# Nanobody mutations at a surface of bacterial methylmalonyl-CoA mutase

The nanobody covers a patch of bacterial methylmalonyl-CoA mutase built from helices, loops and short stretches of strand, where hydrophobic side chains lie beside charged residues and accessible backbone.

Target sequence: MGVSAVVAALRGRKAIVTKLGMDAHWRGAIVVANALRDAGMDVVYLGHTVAAELAAVAVQEDPVLVGLSTLSGNHLTECASVMAAFREAGLDDVVVVAGGTIPPADRAKLLALGVDQVFGVGSPLTSIVDEVAALVTSRTGTP

Starting nanobody: DVQLVESGGGLVQPGGSLRLSCAASESIVSRYNMAWYRQGPGEQRELVAVIMVSGTTHYADSVKGRFTISRDNAKNMVYLLMSNLRPEDTAVYYCNRGLRGPWGQGTQVTVSS

Co-folded model of the target and the binder:
């Protein structure tokens, strides 16, 4: 199975992309949302939200992927709240990825919360899309 | 529902080794990042090690260089090889796919002279 076949598995699948926290100005979130749309996903971009509202939207939309944009300083608390809200809502199978200005030392801490992958500043957009496609395929099996 | 069964714990002297195993009821080991956590007496559950779906591993600073996480996707098993054990490694050890429920019973590791 080639790289293009893995990315093709995203077609028609739903994603939510959102910023967390106050004044999160990471432009990468909307760039990632557009790249996922270009790969064929139905992307719901929430702009700025909090954990409880995000979980409610995820229950309604039933996405295979949620992308979190967060900033250093609040990233651990915000992601912990999201993962707790998802657990309470029964969203155990959703792939959750996080990006933004996340200190490298905190990567393992986010993974421990159940976040499936962490993308740092400078991650190539094609690598993000490829890794997301691989995670979704592994989580849900081939459509 | 997913069931997780930890085993391989026991009483061991300082400097000793143990290999913990985690059997999962379904093929989740290849689909999720898997992790070992531990909880000492009166403490909160803390991360020990993570193995990513990709195979990449991460370790808590307190165990780096002494513990090795691994898995066998075909057998749906996750392992933790613990070497050079210290009294502070005494805890109940759990595996899971993040802090998601449900949890297994864990396996007790006791390091004592």

All structures and binding outcomes here come from computer models, not measurements. Numbering is sequential along each chain rather than by an antibody scheme. Every mutation is in the binder and is made on the current lead, initially the starting nanobody.

## 1. G98N

Versus the current lead, the G98N variant is probably the weaker binder. Gly98 in CDR3 only grazes target Ala112, Leu113 and Gly114. The asparagine variant cannot be placed reliably, so the cause is unresolved.

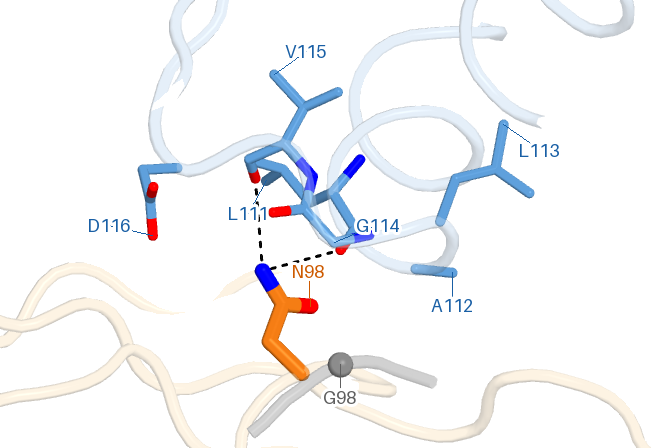
G98N near target Leu111 to Asp116, with the old side chain gray, the new one orange and target residues blue. Each close-up shows one of several predicted models, with close polar atoms joined by dashes; only those that persist from model to model count as bonds in the text.

## 2. Y32K+G98I

One would expect Y32K+G98I to bind much more weakly than the current lead. Tyr32 in CDR1 hydrogen-bonds to target Asp93 and rests against Arg139. Lysine could repel that arginine and isoleucine could crowd the backbone opposite position 98, but no dependable pose supports either explanation.

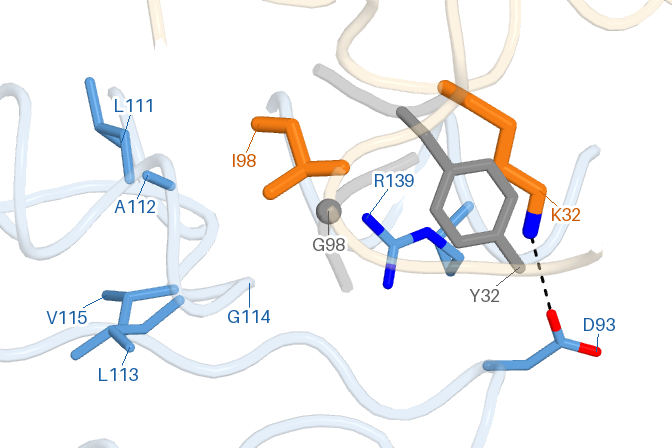
Y32K+G98I with target Asp93, Leu111 to Val115 and Arg139.

## 3. H58Y

With H58Y, predicted binding improves over the current lead. His58 in CDR2 contacts only target Leu111, whereas tyrosine also reaches Arg107 and Ala108, and the larger ring plausibly covers this helix better. Binder Arg100 adds a hydrogen bond to the target's Val94 backbone. H58Y is carried forward.

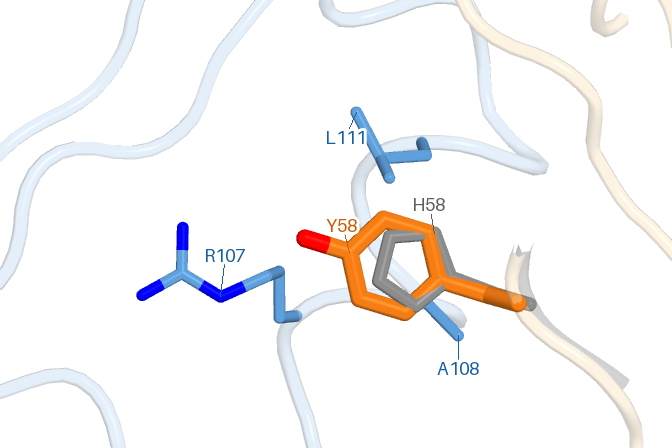
H58Y beside target Arg107, Ala108 and Leu111.

## 4. Y58L+L99I

The binder with Y58L+L99I should bind less avidly than the current lead. Leu58 gives up target Arg107 and Ala108 and scarcely reaches Leu111, which binder Val50 also releases. In CDR3, Ile99 still meets target Leu113 but lacks the backbone hydrogen bond from Leu99 to Arg87. Either mutation could be responsible.

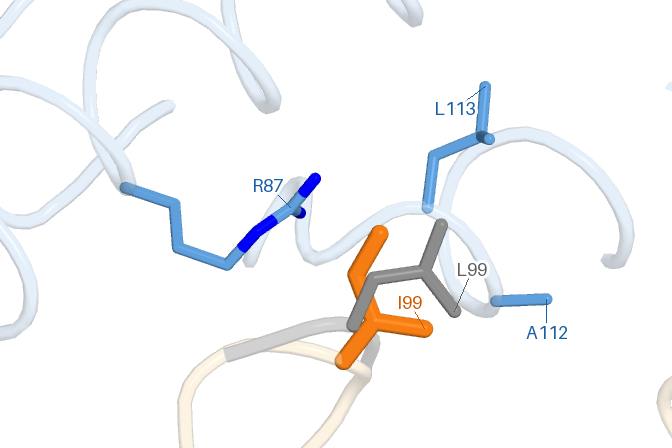
L99I near target Arg87, Ala112 and Leu113.

## 5. Y32F+G98Q

For Y32F+G98Q, we'd expect much stronger binding than the current lead's. Phe32 keeps target Arg139 but, lacking a hydroxyl, loses the hydrogen bond to Asp93. Gln98 lies against target Gly114 and hydrogen-bonds to the backbone of Leu111 and Val115, which glycine only approached. Nearby, binder Leu99 and Arg100 gain packing against target Arg87 and Asp92, while a few contacts elsewhere lapse. The new hydrogen bonds are a plausible source of the gain, although neither mutation is isolated. Both are carried forward.

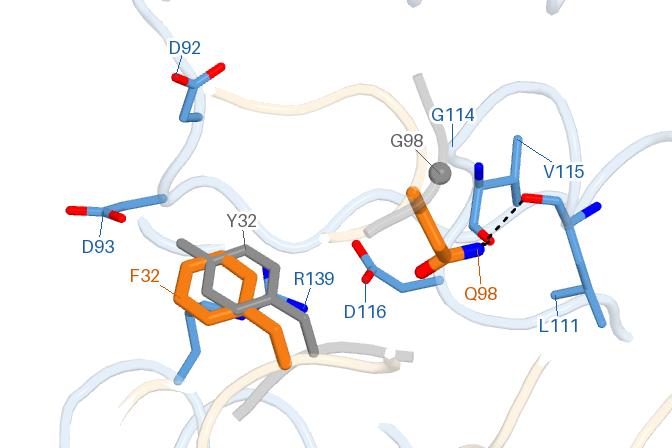
Y32F+G98Q with target Asp93, Leu111, Gly114, Val115 and Arg139.

## 6. M52Q+Q98S

If M52Q+Q98S is tested, it is predicted to come out far behind the current lead. Met52 in CDR2 packs against target Leu111 and Gln117; glutamine keeps Leu111 and hydrogen-bonds to Gln117 and the Asp116 backbone. Ser98 retains the bond to target Leu111, loses Val115, touches Ala112 and pairs backbone to backbone with Gly114. Binder Leu99 and Arg100 lose their recently gained packing, so a shift in CDR3 may outweigh the new bonds.

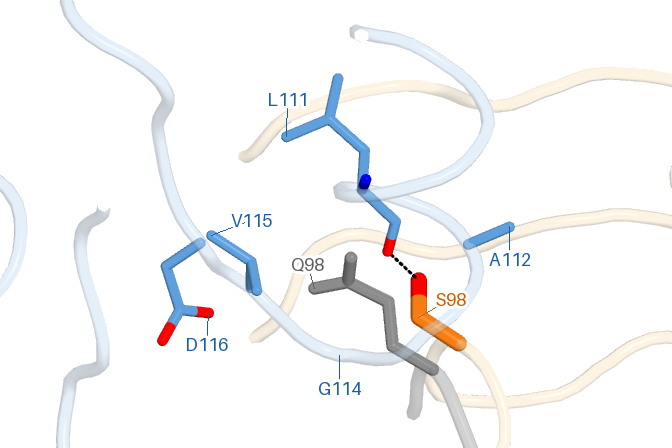
Q98S against target Leu111, Ala112, Gly114 and Val115.

## 7. T57I+Q98S

Versus the current lead, T57I+Q98S is probably a far weaker binder. Thr57 in CDR2 has no lasting target contact, while the change at 98 removes the glutamine that bridges target Leu111 and Val115. No reliable pose emerges to separate their effects.

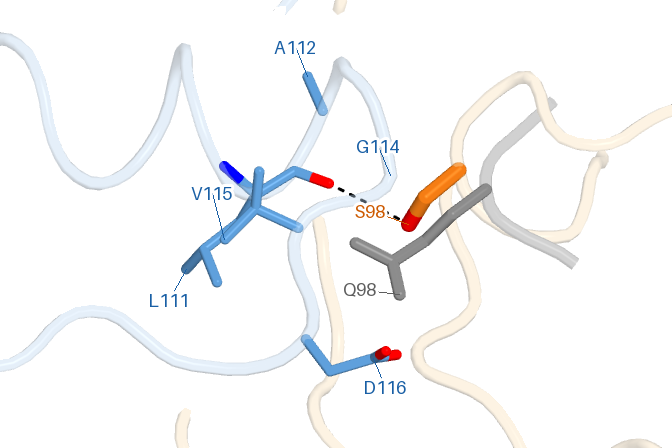
Q98S near target Leu111, Gly114, Val115 and Asp116.

## 8. F32N+N33K+V50A

One would expect F32N+N33K+V50A to bind much more weakly than the current lead. It replaces the ring against target Arg139, the CDR1 asparagine bonded to the Asp116 backbone, and a CDR2 valine that brushes Leu111. The variant's pose is uncertain, and no single mutation can be blamed.

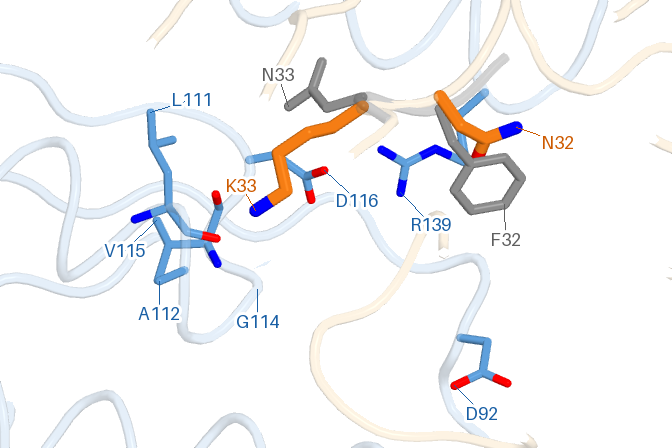
F32N and N33K laid onto the earlier design's pose, with target Asp92, Asp116 and Arg139.

## 9. M52Q+Q98S+L99A

With M52Q+Q98S+L99A, predicted binding improves over the current lead. Gln52 again adds hydrogen bonds to target Gln117 and the Asp116 backbone, and Ser98 trades the glutamine's bonds for backbone pairing with Gly114. Ala99 gives up leucine's packing against target Arg87 and Leu113 but bonds to Arg87 through its backbone. Binder Tyr37, Leu47 and Tyr58 gain contacts with target Ala112 or Ala108.

Only L99A distinguishes this design from variant 6, so alanine accounts for the reversal in this background, perhaps by letting the binder settle closer. All three mutations are carried forward.

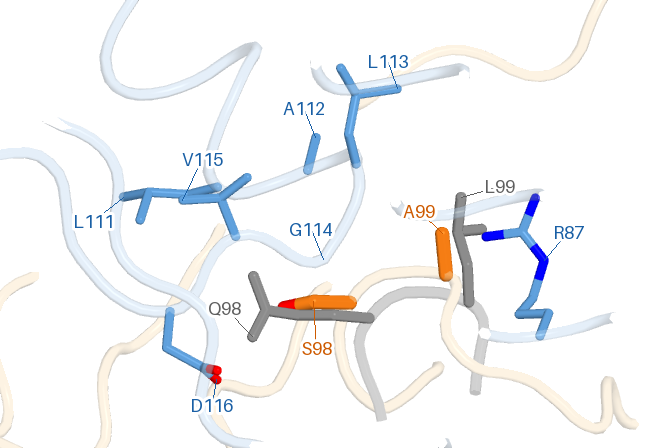
Q98S and L99A with target Arg87 and Leu111 to Asp116.

## 10. R100Y

The binder with R100Y should bind far less avidly than the current lead. Arg100 in CDR3 forms a salt bridge with target Asp116 and hydrogen-bonds to the backbone of Asp92, Val94 and Gly114, despite the like charge of nearby Arg139. Tyrosine instead lies against Arg87 and Asp92, bonding to the latter. Binder Arg97 also loses its salt bridge to target Asp93, and Ser98 its Gly114 pairing. A neutral ring apparently cannot replace arginine's charge and multiple hydrogen-bond donors.

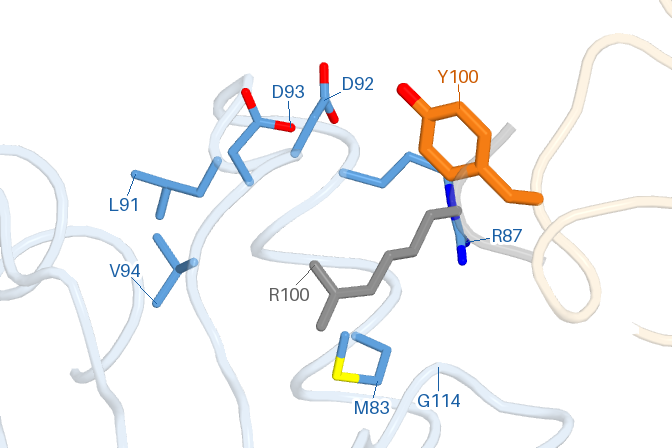
R100Y among target Arg87, Asp92, Val94 and Gly114.

## 11. S98L

For S98L, we'd expect weaker binding than the current lead's. Leucine preserves the backbone pairing with target Gly114 and adds packing there, but binder Gln52 loses target Leu111. Binder Asn33 and Val53 gain contacts, so the result is only partly explained; a bulky nonpolar group may suit this polar backbone poorly.

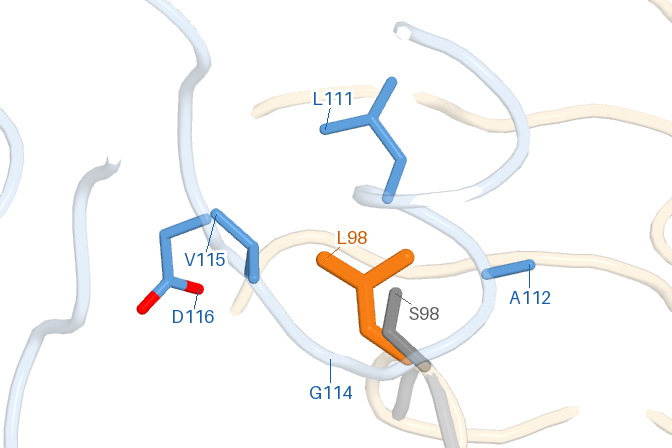
S98L beside target Leu111, Gly114 and Val115.

## 12. S98D

If S98D is tested, it is predicted to finish far behind the current lead. Aspartate gains a salt bridge with target Arg87 but merely touches Gly114 instead of pairing with it, and binder Arg97 loses its bridge to target Asp93. A carboxylate is probably a poor partner for the surrounding backbone carbonyls.

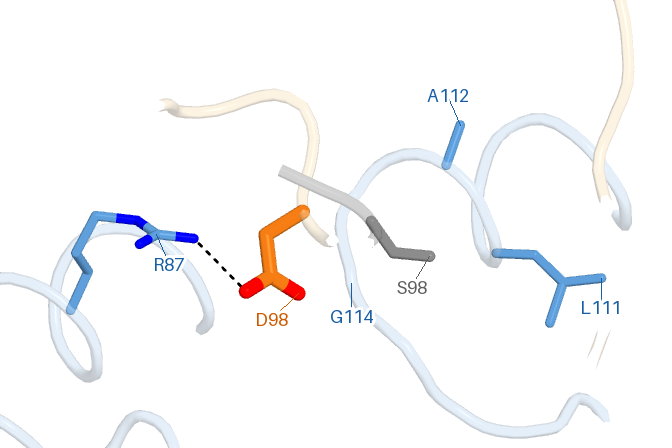
S98D with target Arg87, Leu111, Ala112 and Gly114.

## 13. R31K+A99V

Versus the current lead, R31K+A99V is probably a much weaker binder. Arg31 in CDR1 forms a salt bridge with target Asp93, contacts Ser138 and hydrogen-bonds to Arg139 through both side chain and backbone. Lysine keeps only the bond from its backbone, despite carrying the same charge. Val99 retains the bond to target Arg87 and adds Leu113 packing. Either the lost guanidinium group or the extra bulk could be costly.

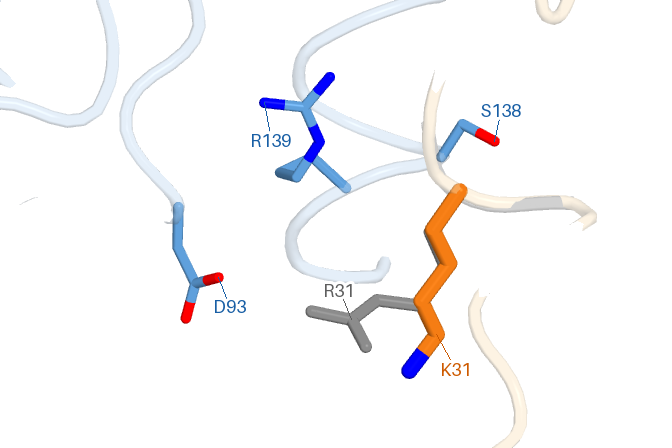
R31K near target Asp93, Ser138 and Arg139.

## 14. F32D+N33A+Y58W

One would expect F32D+N33A+Y58W to bind far more weakly than the current lead. An acid replaces the ring beside target Asp93 and Arg139, alanine removes the amide bonded to the Asp116 backbone, and tryptophan enlarges the ring over Arg107, Ala108 and Leu111. With no trustworthy pose, their individual effects remain unknown.

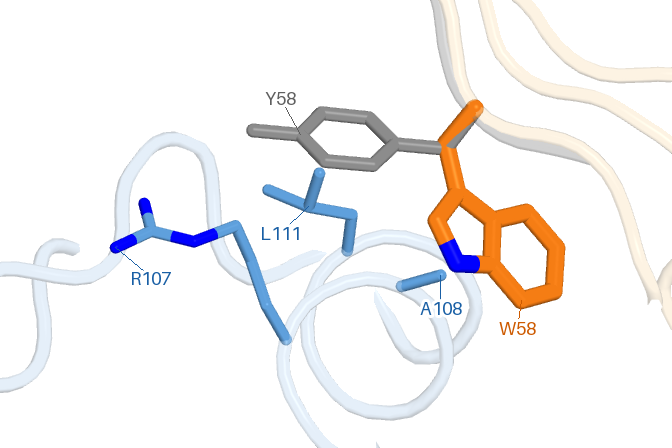
Y58W laid onto the earlier design's pose, with target Arg107, Ala108 and Leu111.

## 15. R31K+F32Y+N33T

With R31K+F32Y+N33T, predicted binding falls sharply versus the current lead. Tyr32 restores the hydrogen bond to target Asp93, but Lys31 lacks arginine's salt bridge there and its bond to the Arg139 backbone. Thr33 hardly reaches target Asp116, losing asparagine's bond. These losses plausibly outweigh the restored hydroxyl.

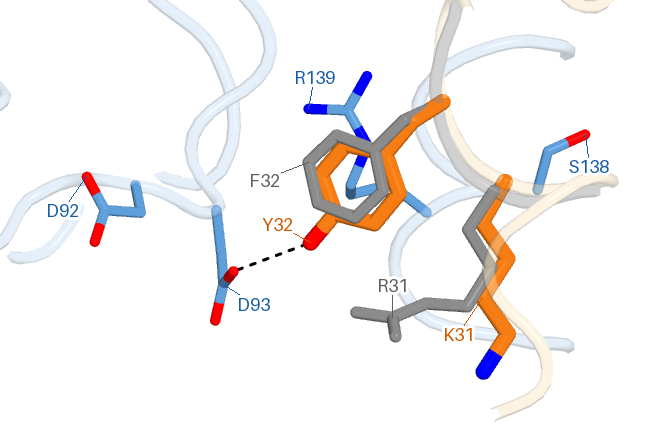
R31K and F32Y with target Asp92, Asp93, Ser138 and Arg139.

## 16. R31Y+F32D

The binder with R31Y+F32D should bind much less avidly than the current lead. It removes both the arginine and the ring that engage target Asp93 and Arg139. Repulsion between binder Asp32 and target Asp93 is possible, but the pose is too uncertain to confirm it.

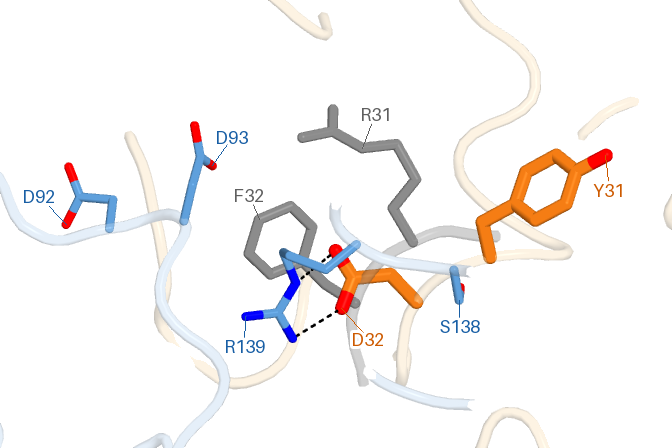
R31Y+F32D near target Asp92, Asp93, Ser138 and Arg139.

## 17. S98N

For S98N, we'd expect far weaker binding than the current lead's. Asparagine touches target Gly114 and hydrogen-bonds to the Val115 backbone, but serine's backbone pairing with Gly114 disappears, as does the bond from binder Gln52 to target Gln117. Accommodating the amide may displace both loops.

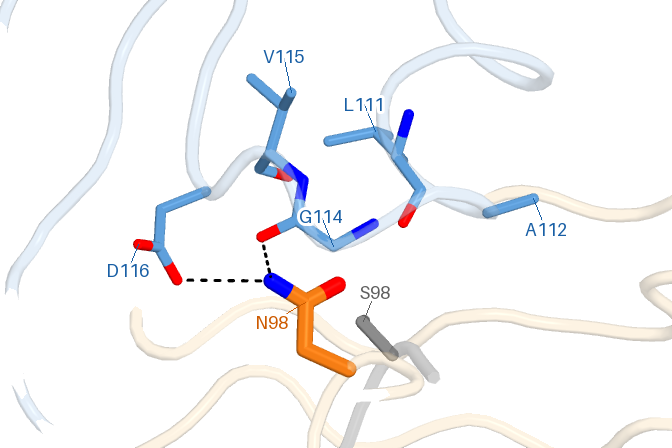
S98N against target Leu111, Gly114, Val115 and Asp116.

## The final design and what the target favors

Variant 9 is the best overall. It combines Y32F+M52Q+H58Y+G98S+L99A, has a confidently modelled interface and is predicted to bind far better than the starting nanobody.

Final nanobody: DVQLVESGGGLVQPGGSLRLSCAASESIVSRFNMAWYRQGPGEQRELVAVIQVSGTTYYADSVKGRFTISRDNAKNMVYLLMSNLRPEDTAVYYCNRSARGPWGQGTQVTVSS

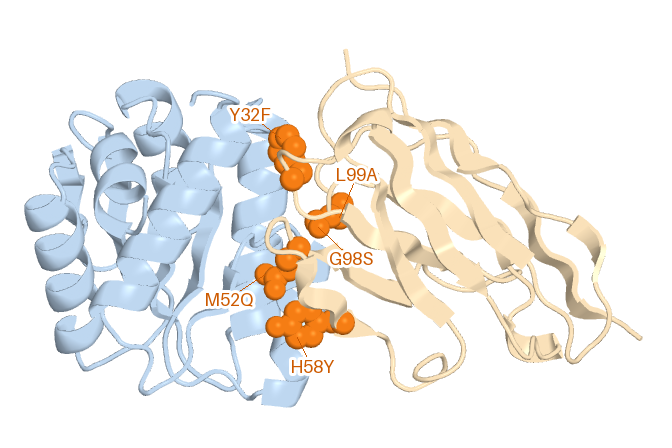
The final complex, with the target pale blue, the binder pale orange and side chains that differ from the start as orange spheres.

The predictions favor binder arginines at 31, 97 and 100, facing target Asp93, Asp116 and neighboring backbone. They favor phenylalanine at 32 against target Arg139 and amides at 33 and 52 along Asp116 and Gln117, although these positions were only changed alongside others. Tyr58, supported by binder Tyr37, Leu47 and Val50, covers the target helix from Arg107 to Ala112.

Positions 98 and 99 appear best chosen together: Gln98 works with Leu99, whereas Ser98, in the presence of Gln52, does well with the smaller Ala99. The models argue against leucine, aspartate or asparagine at 98, tyrosine at 100, and combinations that remove Arg31 or the ring at 32. A new salt bridge or hydrogen bond is not favored when it displaces this existing network.